Nanobody designs against a Flavobacteriales flavin reductase

The target was a flavin reductase from Flavobacteriales, possibly a single domain of it: MEQQDFRSICGQFATGITIITTTHNGKPYGFTANSFASVSLEPAIVLFCLKTASETNAVFQASKTFAVNILSEKQEAVSNAFASSKNSQEKRFEQVELLSSSAPVIKGGLGYLMGDIINYKVVGDHIVYFGKVMDGKRFEGNPLLYAKGGYQRLG

The starting nanobody, numbered sequentially along the chain, was: QVQLVESGGALVQPGGSLRLSCAASGFTFSNSEMSWYRQAPGKEREWVAAILSSGGITSYEDSVKGRFTISRDDARNTVYLQMNSLKPEDTAVYYCARVVLWMSYYYDYWGQGTQVTVSS

Predicted structure:
Amino acid sequence: MEQQDFRSICGQFATGITIITTTHNGKPYGFTANSFASVSLEPAIVLFCLKTASETNAVFQASKTFAVNILSEKQEAVSNAFASSKNSQEKRFEQVELLSSSAPVIKGGLGYLMGDIINYKVVGDHIVYFGKVMDGKRFEGNPLLYAKGGYQRLG
Amino acid sequence: QVQLVESGGALVQPGGSLRLSCAASGFTFSNSEMSWYRQAPGKEREWVAAILSSGGITSYEDSVKGRFTISRDDARNTVYLQMNSLKPEDTAVYYCARVVLWMSYYYDYWGQGTQVTVSS
């Protein structure tokens, strides 16, 4: 199967968009992910994936912490900023205001989850991270949606 | 079938201007992020500019900022690159791309490109 065909088929499955964040040596790091899933209710576990080639893997593996920031419909620019390999971490975080510097948690989303990375596994060209959720908060708003190779809106 | 067709490339003198066009088909253009890239002889392709689906949010590589303007016409499924104050360093084949988020950014469907030559 051609890679573009695989991505096109997978793209029929609509998702939200998250920014996965951590803090390491007092500095914030983050990347855009739509590979987020809830895995377990008891204990509360989520997963997210990051390309093996990303230098940010070493950061997450060292910090062993994470936050999941669920983006609102107004945050397409944030999604772009954290997905582009052209943007340094400093440039990415210039695009956002933080609710908390410790996770960090990005302001303006629909909510966040935070906790500890309990495991990870190299699976093909990505690393799957498993995070045990310790805290979180929900906010009002409409989600930033992605399907069929583009951003979508509710209704 | 996704298609991207670039046009408008030409030979111009330094200081001149060109407008490039990219006609898109086979996908919903109005909700897609679009980008321009260029490849000079012997170099890797490099990002030039991007325009988000909202159309009001644009970004530029530092060396073209203030000289190049990306825009879109959703009714015509077309993205444009207005290039002003052209320099010999801008000589390259210019490509447009659709930006697709699948776990990370992928740049789908590079067209044939359009040649821009800036020569004194």
């Amino acid at each position: 199967m051609e890679q573009q065909d695989f991505r096109s088929i997978c793209g029929q499955f609509a998702t939200g968009i998250t920014i996965i964040t951590t803090t390491h040596n007092g500095k914030p790091y983050g990347f855009t992910a739509n590979s987020f899933a809830s895995v377990s209710l008891e204990p509360a576990i989520v997963l997210f994936c990051l390309k093996t080639a990303s230098e940010t893997n070493a950061v997450f593996q060292a910090s062993k912490t994470f936050a999941v920031n669920i983006l609102s419909e107004k945050q397409e620019a944030v999604s772009n900023a954290f997905a582009s390999s052209k943007n340094s971490q400093e440039k990415r975080f210039e695009q956002v205001e933080l609710l908390s510097s410790s996770a960090p948690v990005i302001k303006g989303g629909l909510g966040y989850l935070m906790g500890d990375i309990i495991n990870y596994k190299v699976v093909g060209d990505h690393i799957v991270y498993f995070g045990k959720v310790m805290d979180g908060k929900r906010f009002e708003g409409n989600p930033l949606l992605y399907a069929k190779g583009g951003y979508q809106r509710l209704g | 079938q996704v298609q991207l067709v670039e046009s408008g490339g030409a030979l111009v003198q330094p200081g001149g201007s060109l407008r490039l066009s990219c006609a898109a088909s086979g996908f919903t253009f109005s909700n897609s992020e679009m980008s321009w890239y260029r490849q000079a002889p012997g170099k890797e392709r490099e990002w030039v500019a991007a325009i988000l689906s909202s159309g009001g949010i644009t970004s530029y590589e530092d060396s073209v900022k203030g000289r190049f303007t990306i825009s879109r016409d959703d009714a015509r499924n077309t993205v444009y690159l207005q290039m002003n104050s052209l320099k010999p360093e801008d000589t390259a084949v210019y490509y447009c791309a659709r930006v697709v988020l699948w776990m990370s950014y992928y740049y789908d469907y590079w067209g044939q490109g359009t040649q821009v030559t800036v020569s004194s």

All structures and binding outcomes here were computed, not measured.

With L101P/M103E in CDR3, the binder was predicted to underperform the starting design, which remained the incumbent. Neither could be placed reliably on the target, so contacts offered no explanation.

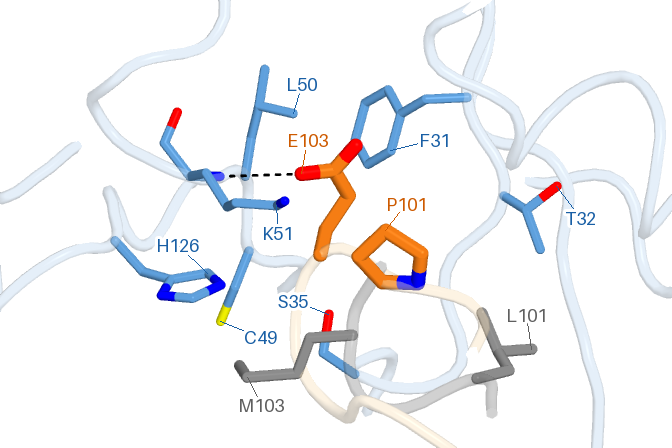
L101P/M103E near target residues S35, C49 and H126, with old side chains in gray, new ones in orange and target residues in blue. These views use one predicted model apiece and draw its polar contacts as dashes; only those that persist from model to model count as bonds in the text.

W102F/S104D/Y109F, also in CDR3, probably improved binding, according to the prediction, and this design became the incumbent. The binder now had a well-defined pose. Its F102 lay against F6, R7 and C10 on a target helix, while its D104 touched target F31 and L50 and hydrogen-bonded to target H126 and the K51 backbone. Binder F109 made no consistent contact. A smaller aromatic ring and a carboxylate able to accept hydrogen bonds plausibly suited these patches, but no mutation was tested alone.

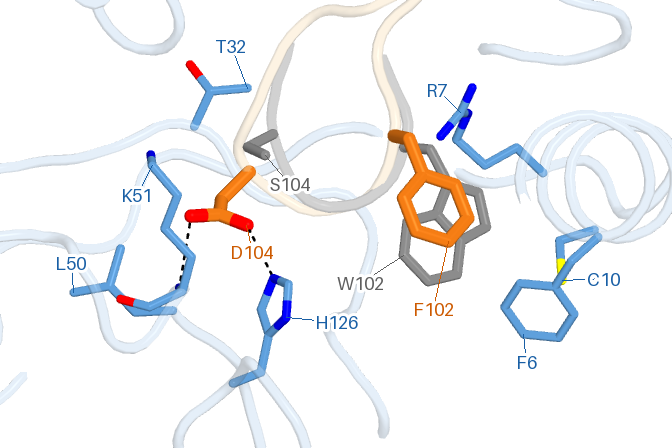
W102F/S104D with target F6, R7, C10, L50, K51 and H126.

Where S54F/D104R/Y106L was made, predicted affinity fell sharply. No reliable pose remained. In the incumbent, binder S54 had hydrogen-bonded to target E76, and binder Y106 to target N80. Neither replacement side chain could do so, and arginine reversed the charge at binder position 104. Any of these changes could have contributed.

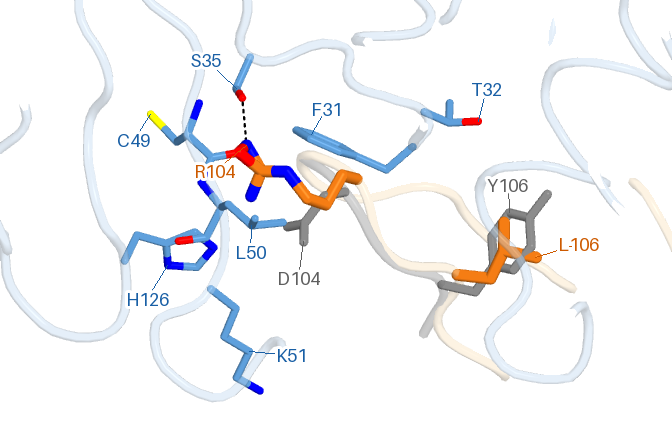
D104R/Y106L with target F31, L50, K51 and H126.

When the binder took on N31Q/Y107Q, the result was weaker predicted binding. In CDR1, Q31 kept the backbone pairing with target Y151, but exchanged asparagine's side-chain bond to that backbone and its contact with target G150 for a hydrogen bond to target Q152. Binder Q107 lost the tyrosine's packing against target R7, and binder Y106 drew away from target S84. The new bond apparently did not repay these losses.

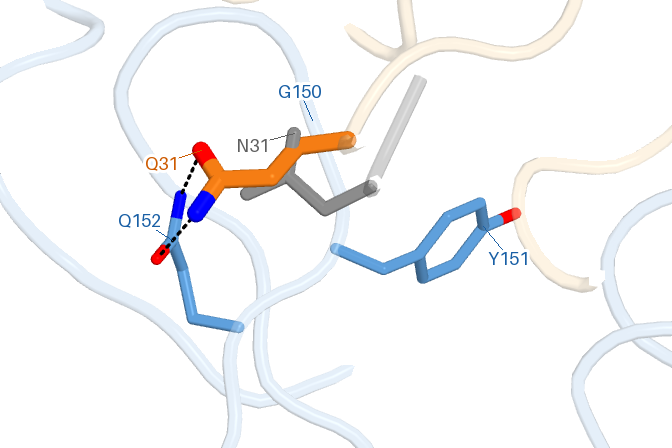
N31Q beside target G150, Y151 and Q152.

Next, N31T/D104S/Y106E was examined. Modelled binding was diminished, and the pose became uncertain. The design removed both the carboxylate that had bonded to target K51 and H126 and the ring that had covered target N80, A83 and S84, which may have left CDR3 poorly anchored.

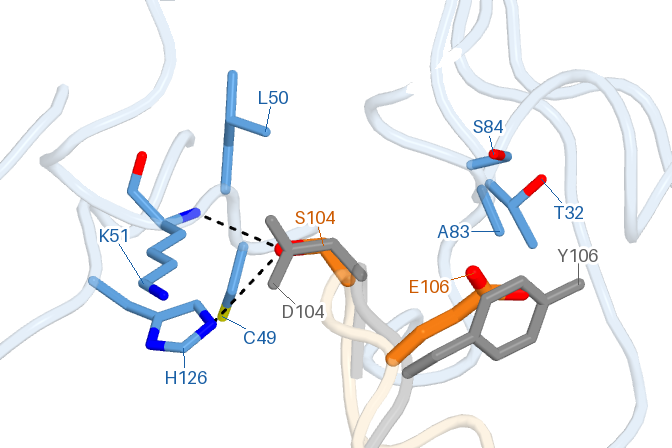
D104S/Y106E with target K51, A83, S84 and H126.

The S54R/Y107Q design was predicted to lose affinity. In CDR2, R54 traded serine's hydrogen bond with target E76 for one to the target E73 backbone, and lay against target R153, bringing like charges together. Binder Q107 again failed to hold target R7, and binder Y106 lost its bond to target N80 and its contact with S84. Repulsion and lost packing were both plausible causes.

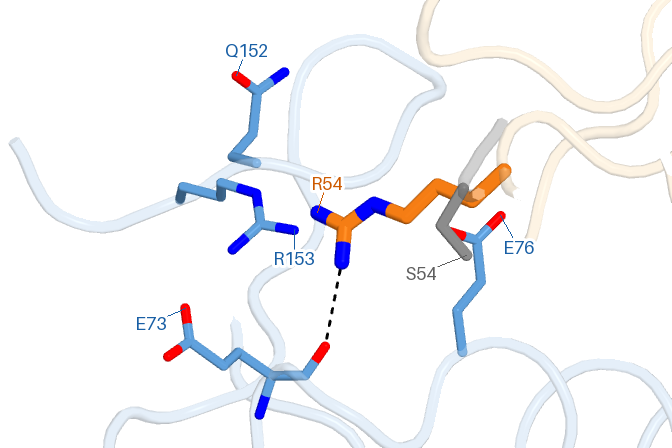
S54R among target E73, E76, Q152 and R153.

With L101I in place, the binder underperformed the incumbent in the prediction. Leucine had fitted against target I17, T32, N34 and Y146. Isoleucine kept I17 and Y146, including the hydrogen bond from its own backbone to Y146, but gave up T32 and N34 for target Y151. Since the side chains are isomers, shape seemed to matter here, with branching next to the backbone fitting less well.

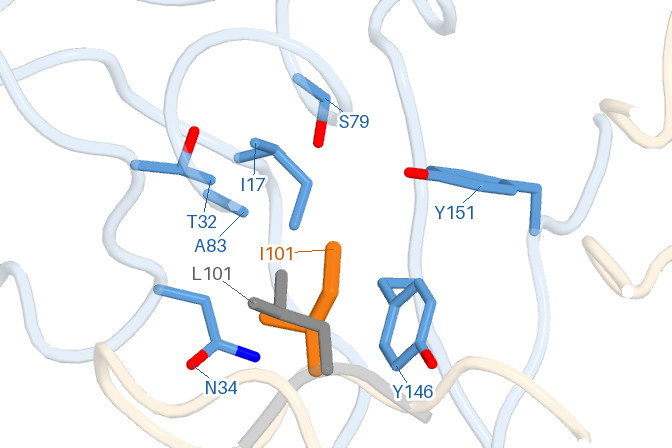
L101I with target I17, T32, N34, Y146 and Y151.

Y106G probably impaired binding, as modelled. Tyrosine had hydrogen-bonded to target N80 and spread across N80, A83 and S84, whereas glycine only grazed A83. Binder L101 also lost target N34, and binder R98 shifted its hydrogen bond from the backbone of target K148 to that of G149. Losing the side chain likely cost packing and may have loosened the loop.

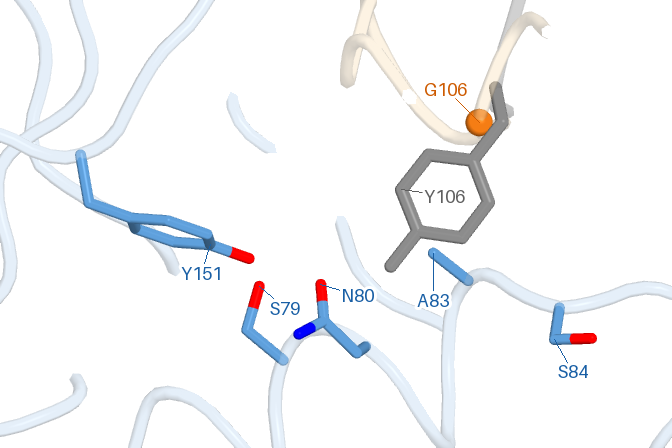
Y106G beside target N80, A83 and S84.

Where N31I/S53K was made, computed affinity dropped. Binder I31 still touched target G150 but no longer hydrogen-bonded to Y151. Binder K53 replaced serine's hydrogen bonds to target E76 with a salt bridge, but also sat near the positive target R153. Elsewhere, binder Y105 gained contacts with target N80 and A83, while binder L52, R98 and V100 lost contacts. A new salt bridge was evidently not enough to offset the rearrangement.

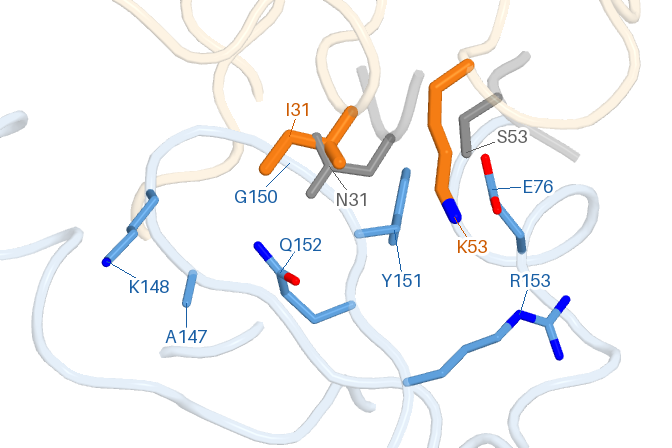
N31I/S53K with target E76, G150, Y151 and R153.

When the binder took on E33Y/L101P, the result was a large predicted loss of binding. The design had no dependable pose. Binder E33 had hydrogen-bonded to target N80, and the backbone of binder L101 to target Y146. Proline lacks an amide hydrogen and restricts the backbone, so it may have distorted CDR3, although this design could not separate the two mutations.

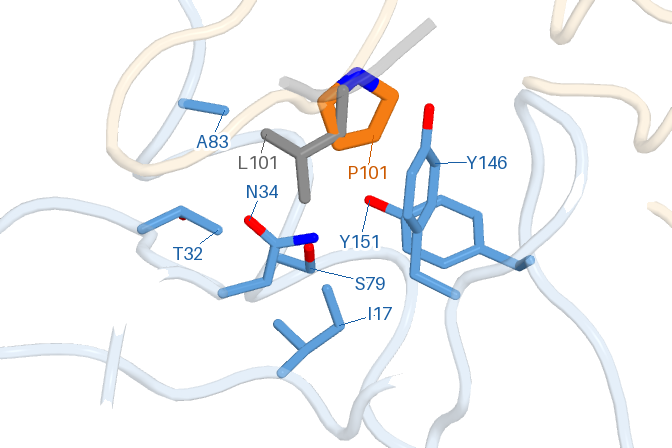
L101P with target I17, T32, N34 and Y146.

S53Y was examined next, and predicted binding was reduced by it. The ring rested on target E76 and Y151, but the hydrogen bonds to E76 from both the serine side chain and its backbone disappeared. A bulky residue here seemed to keep the CDR2 backbone from its partner.

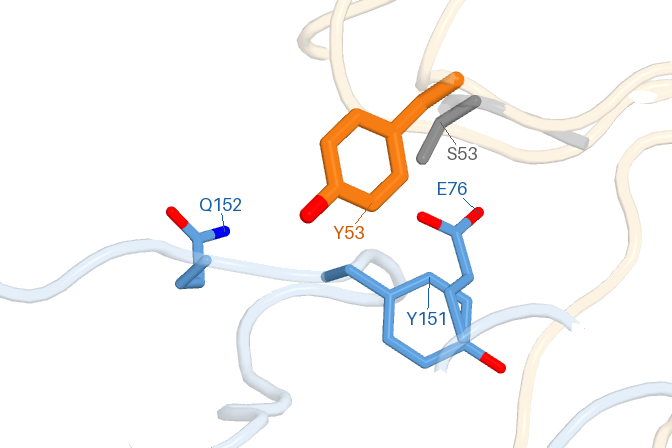
S53Y beside target E76, Y151 and Q152.

The S53A/D108A design gained predicted affinity and became the incumbent. Binder A53 kept the backbone hydrogen bond to target E76, suggesting that small size mattered more than the hydroxyl. Binder position 108 had no lasting target contact before or after. Binder V100 picked up target Y146, while binder Y106 lost target S84. These shifts did not clearly explain the gain, and neither mutation could be credited alone.

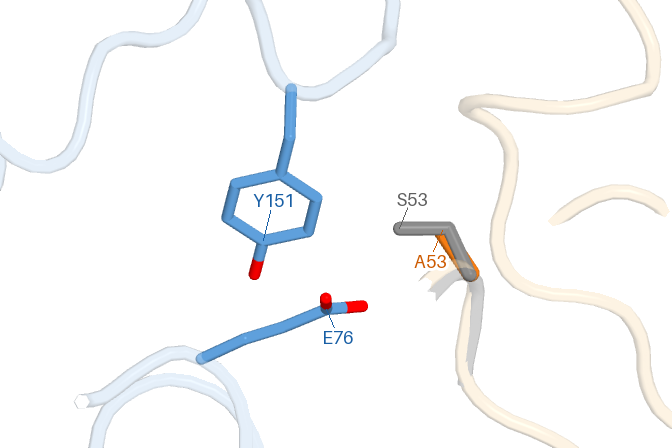
S53A beside target E76 and Y151.

With S54Y in place, the binder was predicted to outperform the incumbent, and the mutation was kept. Binder Y54 gave up serine's side-chain bond to target E76 but retained the backbone one. It also packed against target Y151 and R153 and hydrogen-bonded to the Y151 backbone. A neutral aromatic ring can lie along arginine without the repulsion expected of S54R, and it carries a hydroxyl that S54F lacked, though both of those had come with other mutations.

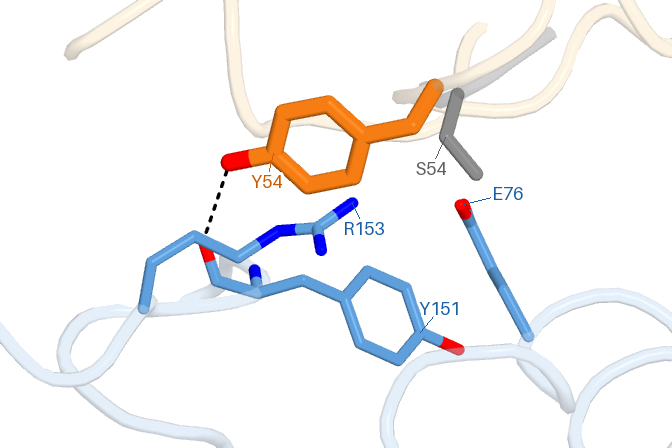
S54Y with target E76, Y151 and R153.

N31T probably made no difference to modelled binding, and the incumbent kept N31. Threonine lost the side-chain hydrogen bond to the target Y151 backbone but preserved the backbone pairing and the packing against target G150 and Y151. The side-chain bond therefore looked dispensable.

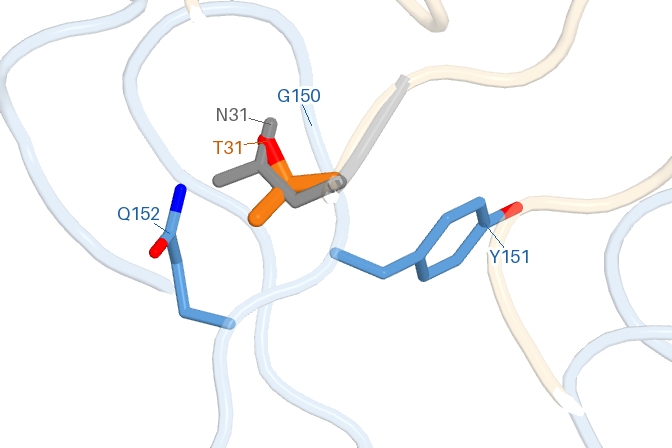
N31T beside target G150, Y151 and Q152.

Where L101P was made alone, predicted affinity fell steeply. The binder could no longer be placed with confidence. Proline was thus sufficient for a large loss, presumably because it could reproduce neither leucine's fit against target I17, T32, N34 and Y146 nor its backbone hydrogen bond to Y146.

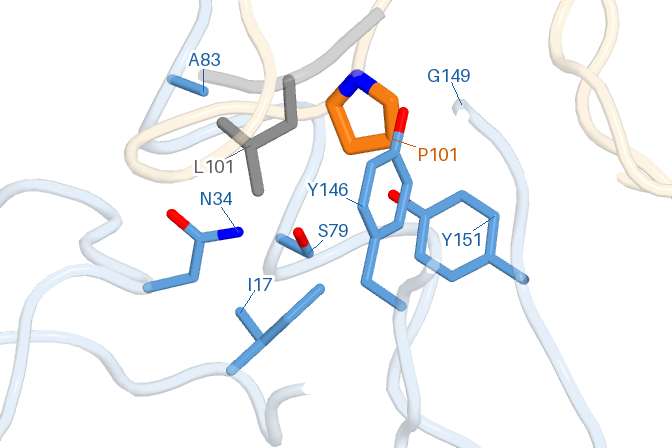
L101P laid onto the earlier design's pose, with target I17, N34, Y146 and Y151.

When the binder took on V99L, the result was an improvement in predicted binding, and this design became the incumbent. Both valine and leucine only brushed target Y146 and G149, while binder V100 lost target Y146 and binder L101 lost target N34. The contacts did not account for the gain.

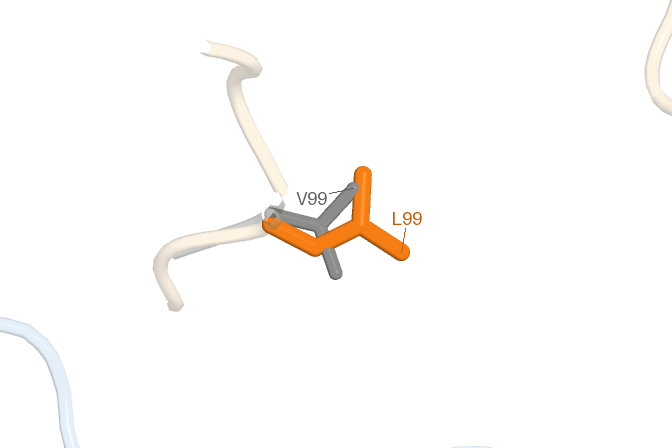
V99L, with no target residue near enough to be drawn.

E33Y/Y107D was then examined, and computed binding was weakened by it. Binder Y33 removed a negative charge near target E76 and rested on N80, but lost glutamate's hydrogen bond to N80 and its contact with target Y151. Binder D107 replaced aromatic packing on target R7 with a salt bridge. Better charge pairing apparently did not make up for the lost interactions, though either mutation could have been responsible.

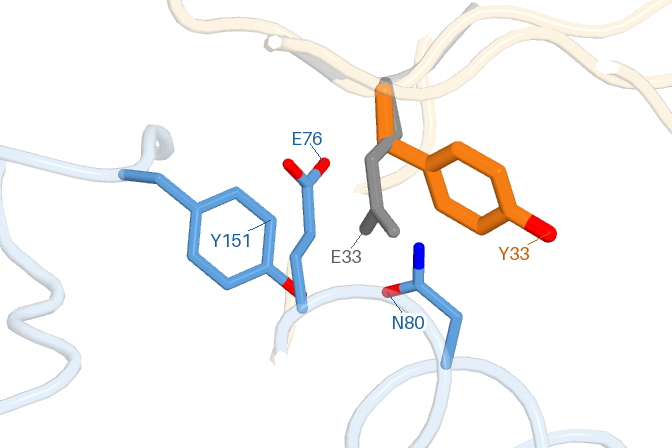
E33Y with target E76, N80 and Y151.

The best design overall carried S53A/S54Y/V99L/W102F/S104D/D108A/Y109F, had a confidently modelled interface, and was predicted to bind far better than the start: QVQLVESGGALVQPGGSLRLSCAASGFTFSNSEMSWYRQAPGKEREWVAAILAYGGITSYEDSVKGRFTISRDDARNTVYLQMNSLKPEDTAVYYCARLVLFMDYYYAFWGQGTQVTVSS

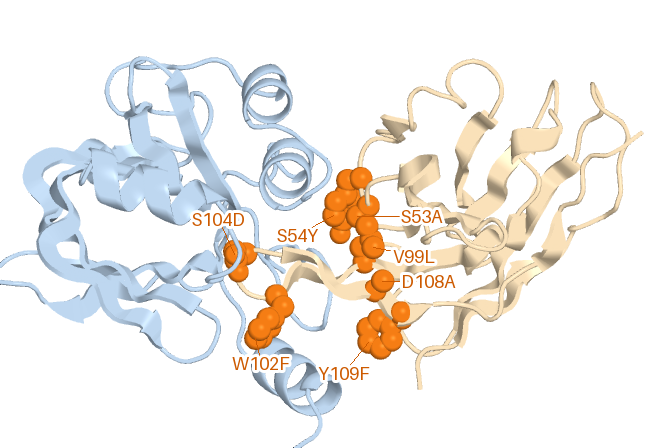
The whole final complex, with the target in pale blue, the binder in pale orange and side chains that differ from the start as orange spheres.

Against this target, the predictions favored an interface carried largely by CDR3. They preferred leucine at binder position 101, against target I17, T32 and Y146, and tyrosine at 106, over target N80 and A83. Binder F102 on target F6 and R7, and binder D104 bonded to target K51 and H126, arrived together with the defined pose, and binder M103 between them paired its backbone with target N34. Every design that replaced binder D104, Y107 or E33 fared worse, though always alongside other mutations. Leucine was favored at binder position 99 for no evident reason.

In CDR2, the predictions favored a small residue at 53, leaving the backbone bonded to target E76, and tyrosine at 54, against target Y151 and R153. In CDR1, either asparagine or threonine at 31 supported backbone pairing with target Y151. The changes to avoid in the binder were proline at 101 above all, along with isoleucine there, glycine at 106 and bulk at 53. Designs that put positive charge near target R153, or gained a salt bridge at the expense of existing packing and hydrogen bonds, were also predicted to bind less well.